Target (oxidoreductase, from Bacteria; possibly one domain of it): MDLPDIYEFHGDWTTYVEELYEIYLETIVNDKTLKFENLPIRTRFKPMTDGKGYGFWHIISDGEEEDERDIDFRRCERLPWVHYCIKNAKQPPAPISWWKNKRGSKTHIVILNEDNGFVIILEERKDYYLLKTAYVARSRRLKDLKKERDKYWGL
Starting design (antibody Fv; heavy chain, HC, and light chain, LC): VH: QVQLPESGPRLVKPSETLSLTCSVSGEGASIINARLTWIRQHPGKGLEWIGNIYSVGLTKYSPSLKTRLTISIDTSKNQFYLRLNSATAADTAVYYCARSDYVLDEDGFLIALIAVWGQGTTVTVSS VL: DIVMTQSPLSLPVTPGEPASISCRSSQSLVYAGDKSYLDWYLQKPGQSPQLLIYLVSNRFSGVPDRFSGSGSGTYFTLKISRVEAEDVGVYYCMQDFVYPFTFGQGTKVEIK

Co-folded model of the target and the binder:
Amino acid sequence: MDLPDIYEFHGDWTTYVEELYEIYLETIVNDKTLKFENLPIRTRFKPMTDGKGYGFWHIISDGEEEDERDIDFRRCERLPWVHYCIKNAKQPPAPISWWKNKRGSKTHIVILNEDNGFVIILEERKDYYLLKTAYVARSRRLKDLKKERDKYWGL
Amino acid sequence: QVQLPESGPRLVKPSETLSLTCSVSGEGASIINARLTWIRQHPGKGLEWIGNIYSVGLTKYSPSLKTRLTISIDTSKNQFYLRLNSATAADTAVYYCARSDYVLDEDGFLIALIAVWGQGTTVTVSS
Amino acid sequence: DIVMTQSPLSLPVTPGEPASISCRSSQSLVYAGDKSYLDWYLQKPGQSPQLLIYLVSNRFSGVPDRFSGSGSGTYFTLKISRVEAEDVGVYYCMQDFVYPFTFGQGTKVEIK
Repeated sequence: MDLPDIYEFHGDWTTYVEELYEIYLETIVNDKTLKFENLPIRTRFKPMTDGKGYGFWHIISDGEEEDERDIDFRRCERLPWVHYCIKNAKQPPAPISWWKNKRGSKTHIVILNEDNGFVIILEERKDYYLLKTAYVARSRRLKDLKKERDKYWGL
Repeated sequence: QVQLPESGPRLVKPSETLSLTCSVSGEGASIINARLTWIRQHPGKGLEWIGNIYSVGLTKYSPSLKTRLTISIDTSKNQFYLRLNSATAADTAVYYCARSDYVLDEDGFLIALIAVWGQGTTVTVSS
Repeated sequence: DIVMTQSPLSLPVTPGEPASISCRSSQSLVYAGDKSYLDWYLQKPGQSPQLLIYLVSNRFSGVPDRFSGSGSGTYFTLKISRVEAEDVGVYYCMQDFVYPFTFGQGTKVEIK
């Protein structure tokens, strides 16, 4: 299966956010076969905002505070890519590759599609990976990410 | 309470298209963020999942039916539809529509359940 | 496709006695840890199916506590501790682990 098309914003946020939530539910929450390195992917539901889980909001927005999150339409439109990129992440060389980095006391998995700069962050847990966020890396950030990957794998 | 009456012609001729409507009504009757499902039951046999749809248009179809099958939705009417082309006698069944509801498991993760069912409509494919 | 196989297919029971129905899947239904995606439905005569048990052992809202489920992986059991007349009908196990979702053949429970 090829990388899915983006789900373009059509100008009506109220309808669009519900459509995005359905994509999130079907492709991430309800797909019990979605795994990384043989462990399931989980997303946080609580706290809920507007009937939607915490994990959803963190995938589509930028910001560190619950009440200060900014919706990022580039992330919104690329929500369908999250499932595909997790499913196809491999040890490099590969179009979509992963590596680990340490963020404070936690270990993160970084998944990068280097063709388009799409990045997924998972947090390593004992029995699963927690989906934290996804974003599009700019050229400078993309160069830095490739250096992190190459250092991790000894390339 | 949510109700999901199925409607459509009860008799379909072989090679014609079987078309059904599920109308979702009652308290809590949203079809937004719901997994909406068609299931059928053959005479003297068990249940067969046909497929599901979300209001955004995401579909999954039973592999055995997918070449003949279309599931569609109209959010303005709060309805979703089953279309099965080239009907044969093997398509004679009671057809149910259903809606998934969500619960949290003990670890706080969402689980979708096919919890709300229509009352079913019998469709006979016969000349 | 995951094949779901129930046994027995017909189960005559005496009111007040226990009943047990088994369900076997052709593949493991385990997703994470000990969770298996296996549900049980009851279809009473002339009615639509109704959800009884989800995730192997959780009673759905309004289901009497005489119904219990157990099992893991590929083998699952539904038990009725004391059968009542209203418990007659066809019982189905169903997996919603992977598409296509599939049902067992059904177990017809009848009095006597």

The target was a bacterial oxidoreductase, and the binder was an antibody Fv. Residues are numbered sequentially along each chain shown. The site centred on a target helix rich in acid (E18, E19, E22, E26) that also carried Y21, I23, L25, V29 and N30. Beside it lay K32 and T33 in a loop, the strand residues P40, I41 and R42, and further loop residues including Y7, T43, F45, D127 and Y128. In the starting model the HC covered most of the helix and reached F45 through CDR-H3, while the LC lay over K32, T33 and the P40–R42 strand and touched E26. The structures and the changes in binding described below are both computed; neither was measured in an experiment.

Each variant carried one mutation and was compared with the reference, the best design up to that point, which was at first the starting design.

## Variant 1: LC A32D

The first mutation, A32D, lay in CDR-L1. In the reference, the small apolar side chain of LC A32 rested against target P40. The mutation was predicted to be strongly damaging, and the reference was kept. The model did not settle on a reliable placement for the variant, so its contacts could not be read. A likely reason is that a charged carboxylate was poorly suited to a place beside a proline.

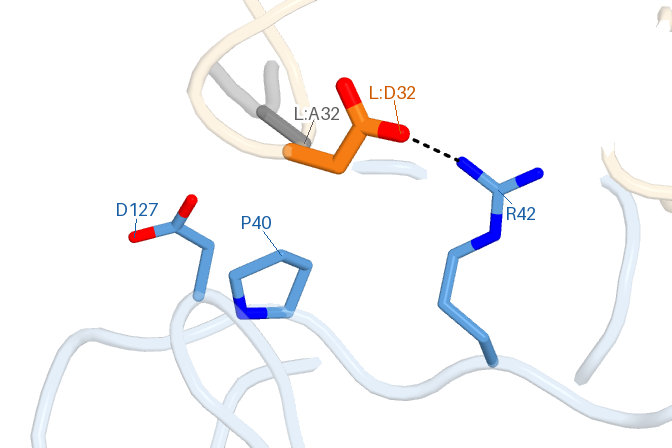
Close-up of LC A32D, with the old side chain in gray, the new one in orange and target residues P40, R42 and D127 in blue. These views use one predicted model apiece and draw its polar contacts as dashes; the text goes by what most predictions agree on, which may be fewer bonds.

## Variant 2: HC N52H

N52H changed a CDR-H2 residue that made only marginal contact with target E26. The variant was predicted to bind more weakly, and the reference stayed unchanged. H52 came no closer to E26 than N52 had. The modelled losses were at neighbouring residues: HC N33 no longer touched Y21, LC Y99 lost its hydrogen bond to E26, and HC R35 no longer sat close to K32. The bulkier imidazole may have disturbed the residues around it.

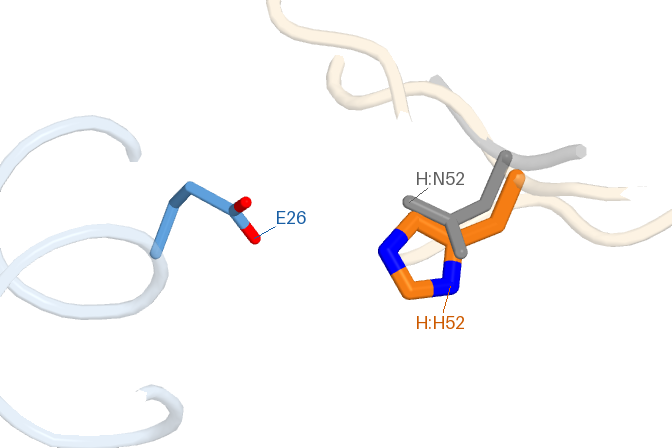
Close-up of HC N52H, with target residue E26 drawn.

## Variant 3: LC A32V

A32V returned to the CDR-L1 position beside P40, this time with a larger side chain that was still apolar. It was predicted to be advantageous, and the variant became the new reference. V32 kept the contact with P40 and added contacts with R42 and D127. The extra hydrocarbon probably filled space that alanine had left open.

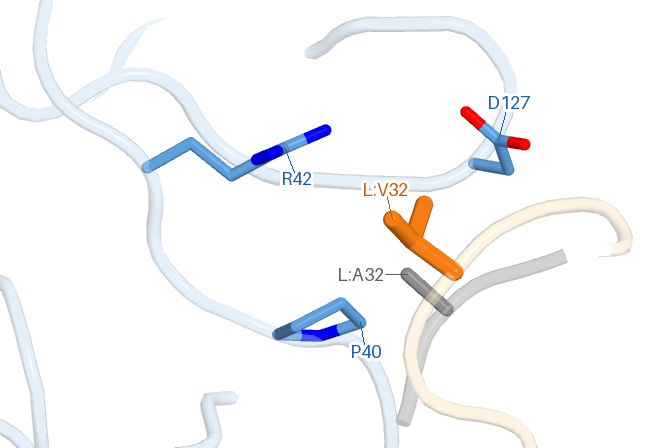
Close-up of LC A32V, with target residues P40, R42 and D127 drawn.

## Variant 4: LC Y99V

LC Y99, in CDR-L3, formed a hydrogen bond to target E26. Y99V replaced it with a smaller side chain unable to make such a bond. The mutation was predicted to be damaging and was not carried forward. V99 had no lasting contact with the target. HC Y54 also lost its hydrogen bond to E26, and HC Y102 its contact with L25. The loss of the tyrosine hydroxyl probably accounted for at least part of the effect.

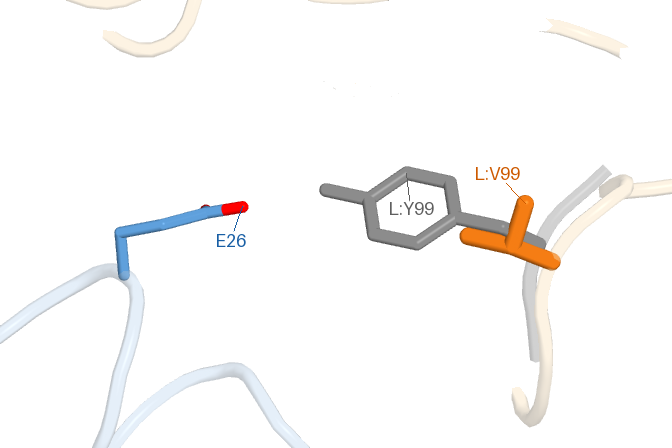
Close-up of LC Y99V, with target residue E26 drawn.

## Variant 5: HC Y102D

In CDR-H3, HC Y102 lay against target L25 and formed a hydrogen bond to N30. Y102D exchanged this large aromatic residue for a short, negatively charged one. The variant was predicted to bind far more weakly, so the reference did not change. D102 held neither contact. HC Y54 moved onto L25 but gave up its hydrogen bond to E26. A small, charged side chain was probably a poor substitute for an aromatic ring beside leucine.

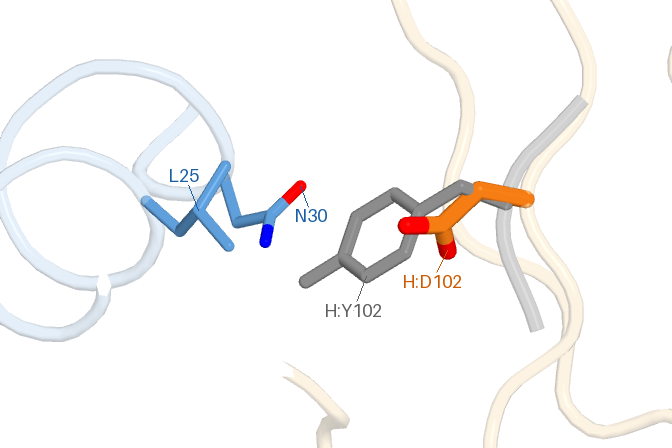
Close-up of HC Y102D, with target residues L25 and N30 drawn.

## Variant 6: HC G108P

G108P placed a proline in CDR-H3, where HC G108 had only brushed target F45. The mutation was predicted to be tolerated, with binding about equal to that of the reference, which was retained. The backbone of P108 formed a hydrogen bond to R42, and HC V56 gained a contact with I23. Against this, HC D105 lost its salt bridge with R42, and HC F109 its contact with Y128. These gains and losses may have roughly cancelled out.

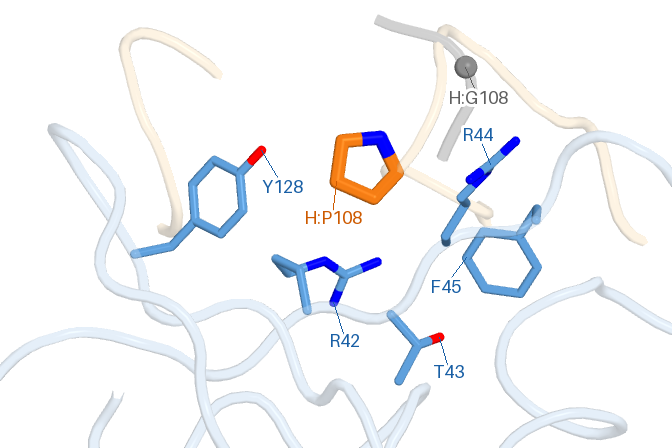
Close-up of HC G108P, with the old binder laid onto the new pose and target residues R42, T43, R44, F45 and Y128 drawn.

## Variant 7: HC V56T

HC V56, in CDR-H2, touched target Y7, E19 and E22, and its backbone formed a hydrogen bond to E22. V56T kept a similar size but introduced a hydroxyl group. It was predicted to be strongly damaging and was set aside. T56 kept the backbone hydrogen bond and the contacts with E19 and E22, but lost the one with Y7. A more polar side chain may have suited the tyrosine less well, although a single lost contact does not fully explain so large an effect.

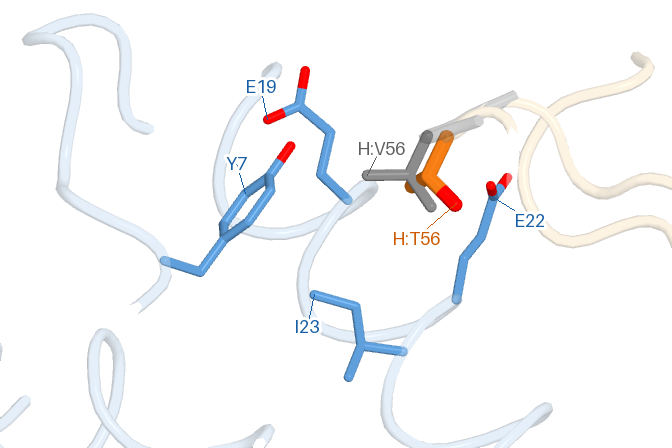
Close-up of HC V56T, with target residues Y7, E19, E22 and I23 drawn.

## Variant 8: HC E106S

E106S replaced an acidic CDR-H3 residue that had no lasting contact with the target. The variant was predicted to bind more tightly and became the new reference, now carrying LC A32V and HC E106S. S106 did not touch the target either, so the contacts do not explain the gain. The mutation removed a negative charge, but whether that was the cause remains open.

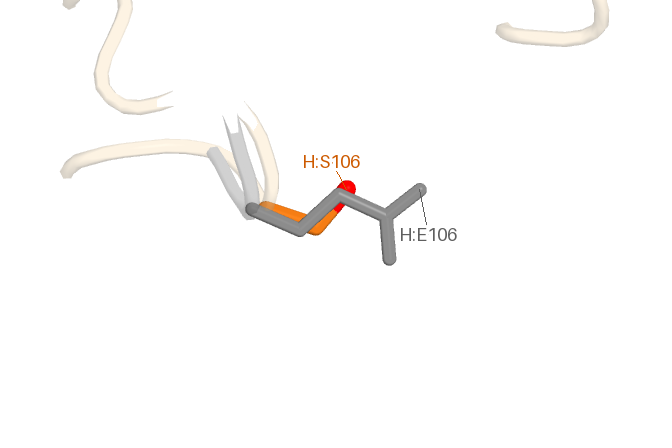
Close-up of HC E106S, where no target residue is close enough to be drawn.

## Variant 9: LC Y99H

At LC position 99, the tyrosine of the reference both touched target E26 and formed a hydrogen bond to it. Y99H substituted a smaller ring that was still polar. The prediction was again of weaker binding, and the reference stood. H99 made no lasting contact with the target, and HC Y54 lost its hydrogen bond to E26. The ability to form hydrogen bonds was evidently not enough here, perhaps because histidine is smaller than tyrosine.

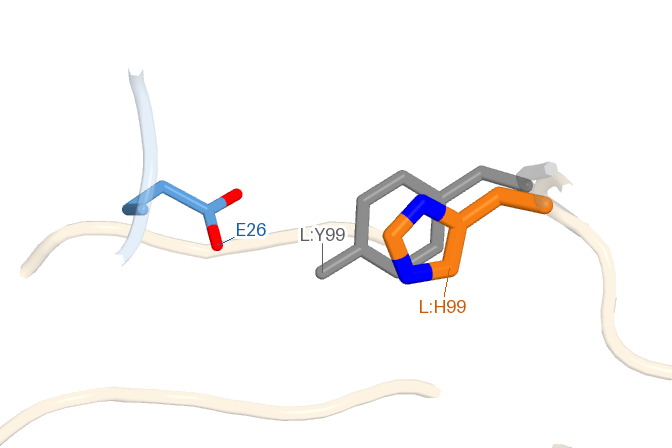
Close-up of LC Y99H, with target residue E26 drawn.

## Variant 10: LC Y99L

Y99L tested an apolar side chain at the same CDR-L3 position, again in place of the tyrosine that touched and hydrogen-bonded to E26. It too was predicted to be damaging and was not adopted. L99 had no lasting contact with the target. HC K60 newly touched E26, but this did not make up for the loss. Leucine cannot form a side-chain hydrogen bond, which probably made it a poor partner for a glutamate.

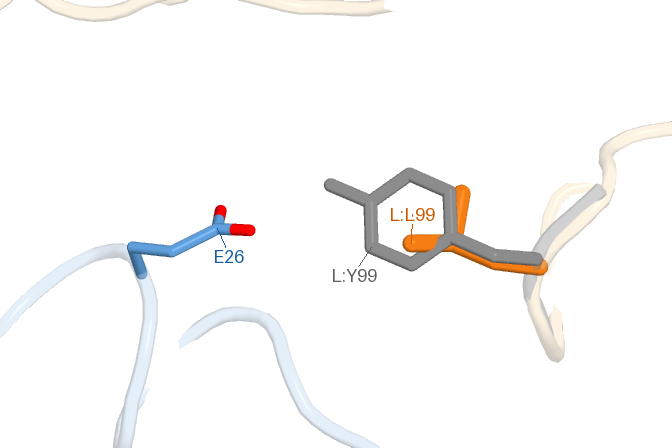
Close-up of LC Y99L, with target residue E26 drawn.

## Variant 11: HC R35L

HC R35, in CDR-H1, had one listed contact, and it looked unfavourable: its positive charge sat close to that of target K32. R35L removed the charge. The mutation was predicted to be strongly damaging, and the reference kept its arginine. L35 touched nothing on the target for long. HC Y54 gained L25 but lost its hydrogen bond to E26, HC V56 lost Y7, and HC Y102 lost its hydrogen bond to N30. Arginine's charge may have been useful near so acidic a helix, though no listed contact shows this directly.

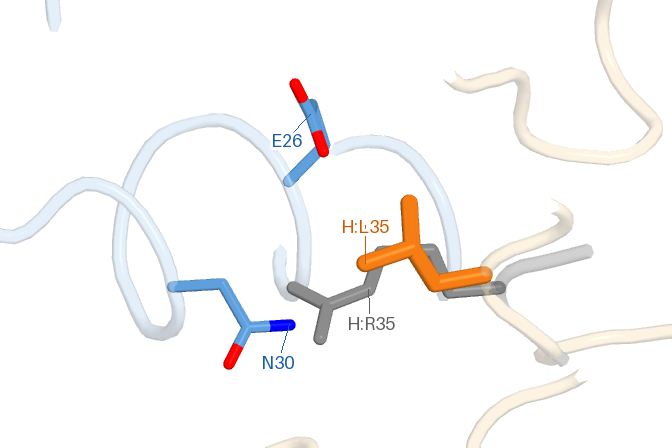
Close-up of HC R35L, with target residues E26 and N30 drawn.

## Variant 12: LC V32Q

In the reference, LC V32 touched target P40, R42 and Y128. V32Q introduced a longer, polar but uncharged side chain at this CDR-L1 position. The variant was predicted to bind far more weakly, and valine was retained. Q32 kept only P40. Elsewhere, HC D105 lost its salt bridge with R42, and HC F109 its contact with T43. The polar amide was probably ill-suited to a spot where an apolar side chain had fitted closely.

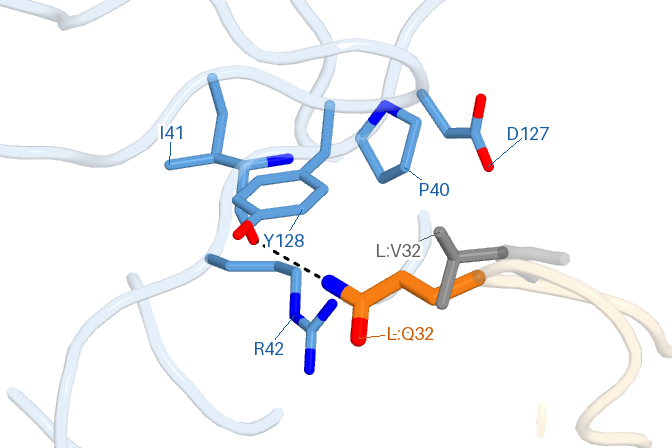
Close-up of LC V32Q, with target residues P40, I41, R42, D127 and Y128 drawn.

## Variant 13: LC Y37F

LC Y37, in CDR-L1, lay against target K32. Y37F removed only the hydroxyl group and left the aromatic ring. The mutation was predicted to be advantageous and entered the reference. F37 kept the contact with K32. The lost hydroxyl had formed no listed hydrogen bond to the target, so removing a polar group without a partner there may have helped.

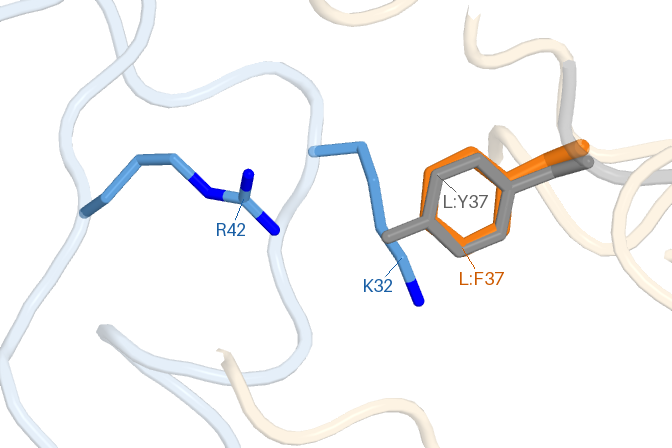
Close-up of LC Y37F, with target residues K32 and R42 drawn.

## Variant 14: LC F97V

LC F97, in CDR-L3, also lay against K32. F97V replaced its ring with a much smaller apolar side chain. The variant was predicted to bind more weakly, and phenylalanine stayed. V97 hardly reached K32. LC Y31 lost both its hydrogen bond to the backbone of I41 and its contact with R42, and HC R35 no longer sat close to K32. Valine was probably too small to replace the aromatic surface over the lysine.

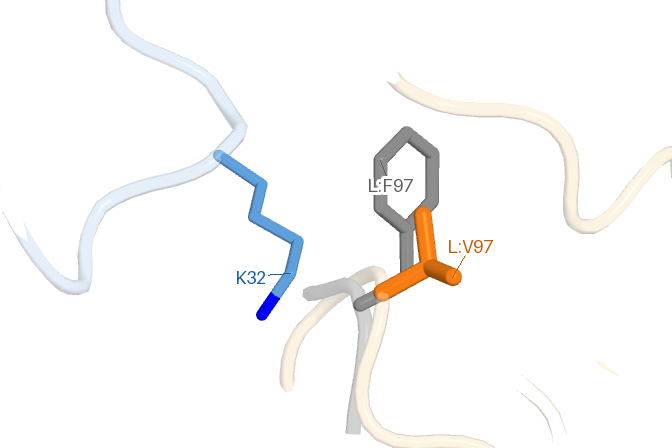
Close-up of LC F97V, with target residue K32 drawn.

## The final design

The best design carried LC A32V, HC E106S and LC Y37F, and was predicted to bind far more tightly than the starting design.

Final design: VH: QVQLPESGPRLVKPSETLSLTCSVSGEGASIINARLTWIRQHPGKGLEWIGNIYSVGLTKYSPSLKTRLTISIDTSKNQFYLRLNSATAADTAVYYCARSDYVLDSDGFLIALIAVWGQGTTVTVSS VL: DIVMTQSPLSLPVTPGEPASISCRSSQSLVYVGDKSFLDWYLQKPGQSPQLLIYLVSNRFSGVPDRFSGSGSGTYFTLKISRVEAEDVGVYYCMQDFVYPFTFGQGTKVEIK

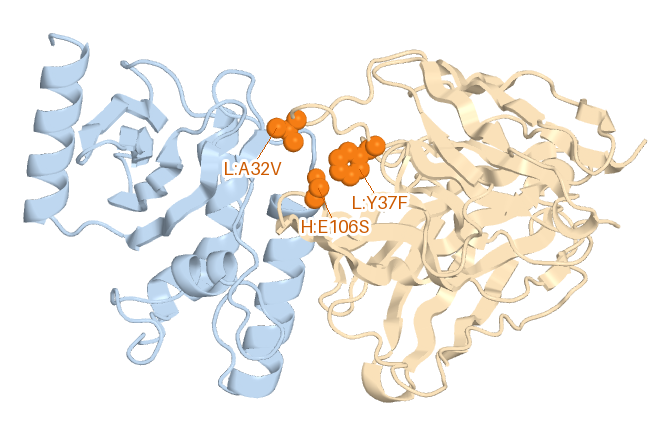
The whole final complex, with the target in pale blue, the binder in pale orange and the side chains that differ from the start shown as orange spheres.

## What this target wants from a binder

Along the acidic helix, the predictions favoured tyrosine at LC 99, where valine, histidine and leucine all lost contact with E26. They also favoured tyrosine over aspartate at HC 102, beside L25 and N30, and valine over threonine at HC 56, near Y7, E19 and E22. Arginine was preferred to leucine at HC 35 despite its closeness to K32, so an apparent charge clash was not by itself a reason for replacement. At HC 52, asparagine was preferred to histidine.

Around K32 and the neighbouring strand, the predictions favoured aromatic rings at LC 37 and LC 97, with phenylalanine better than tyrosine at the former and better than valine at the latter. At LC 32, near P40 and R42, they favoured a compact apolar side chain: valine surpassed alanine, while aspartate and glutamine were both strongly damaging.

In CDR-H3, position 108 accepted glycine or proline about equally. Serine was preferred to glutamate at position 106, for reasons the contacts do not reveal. Overall, the predictions advise against polar or charged groups at LC 32, and against giving up the large aromatic side chains at LC 97, LC 99 and HC 102.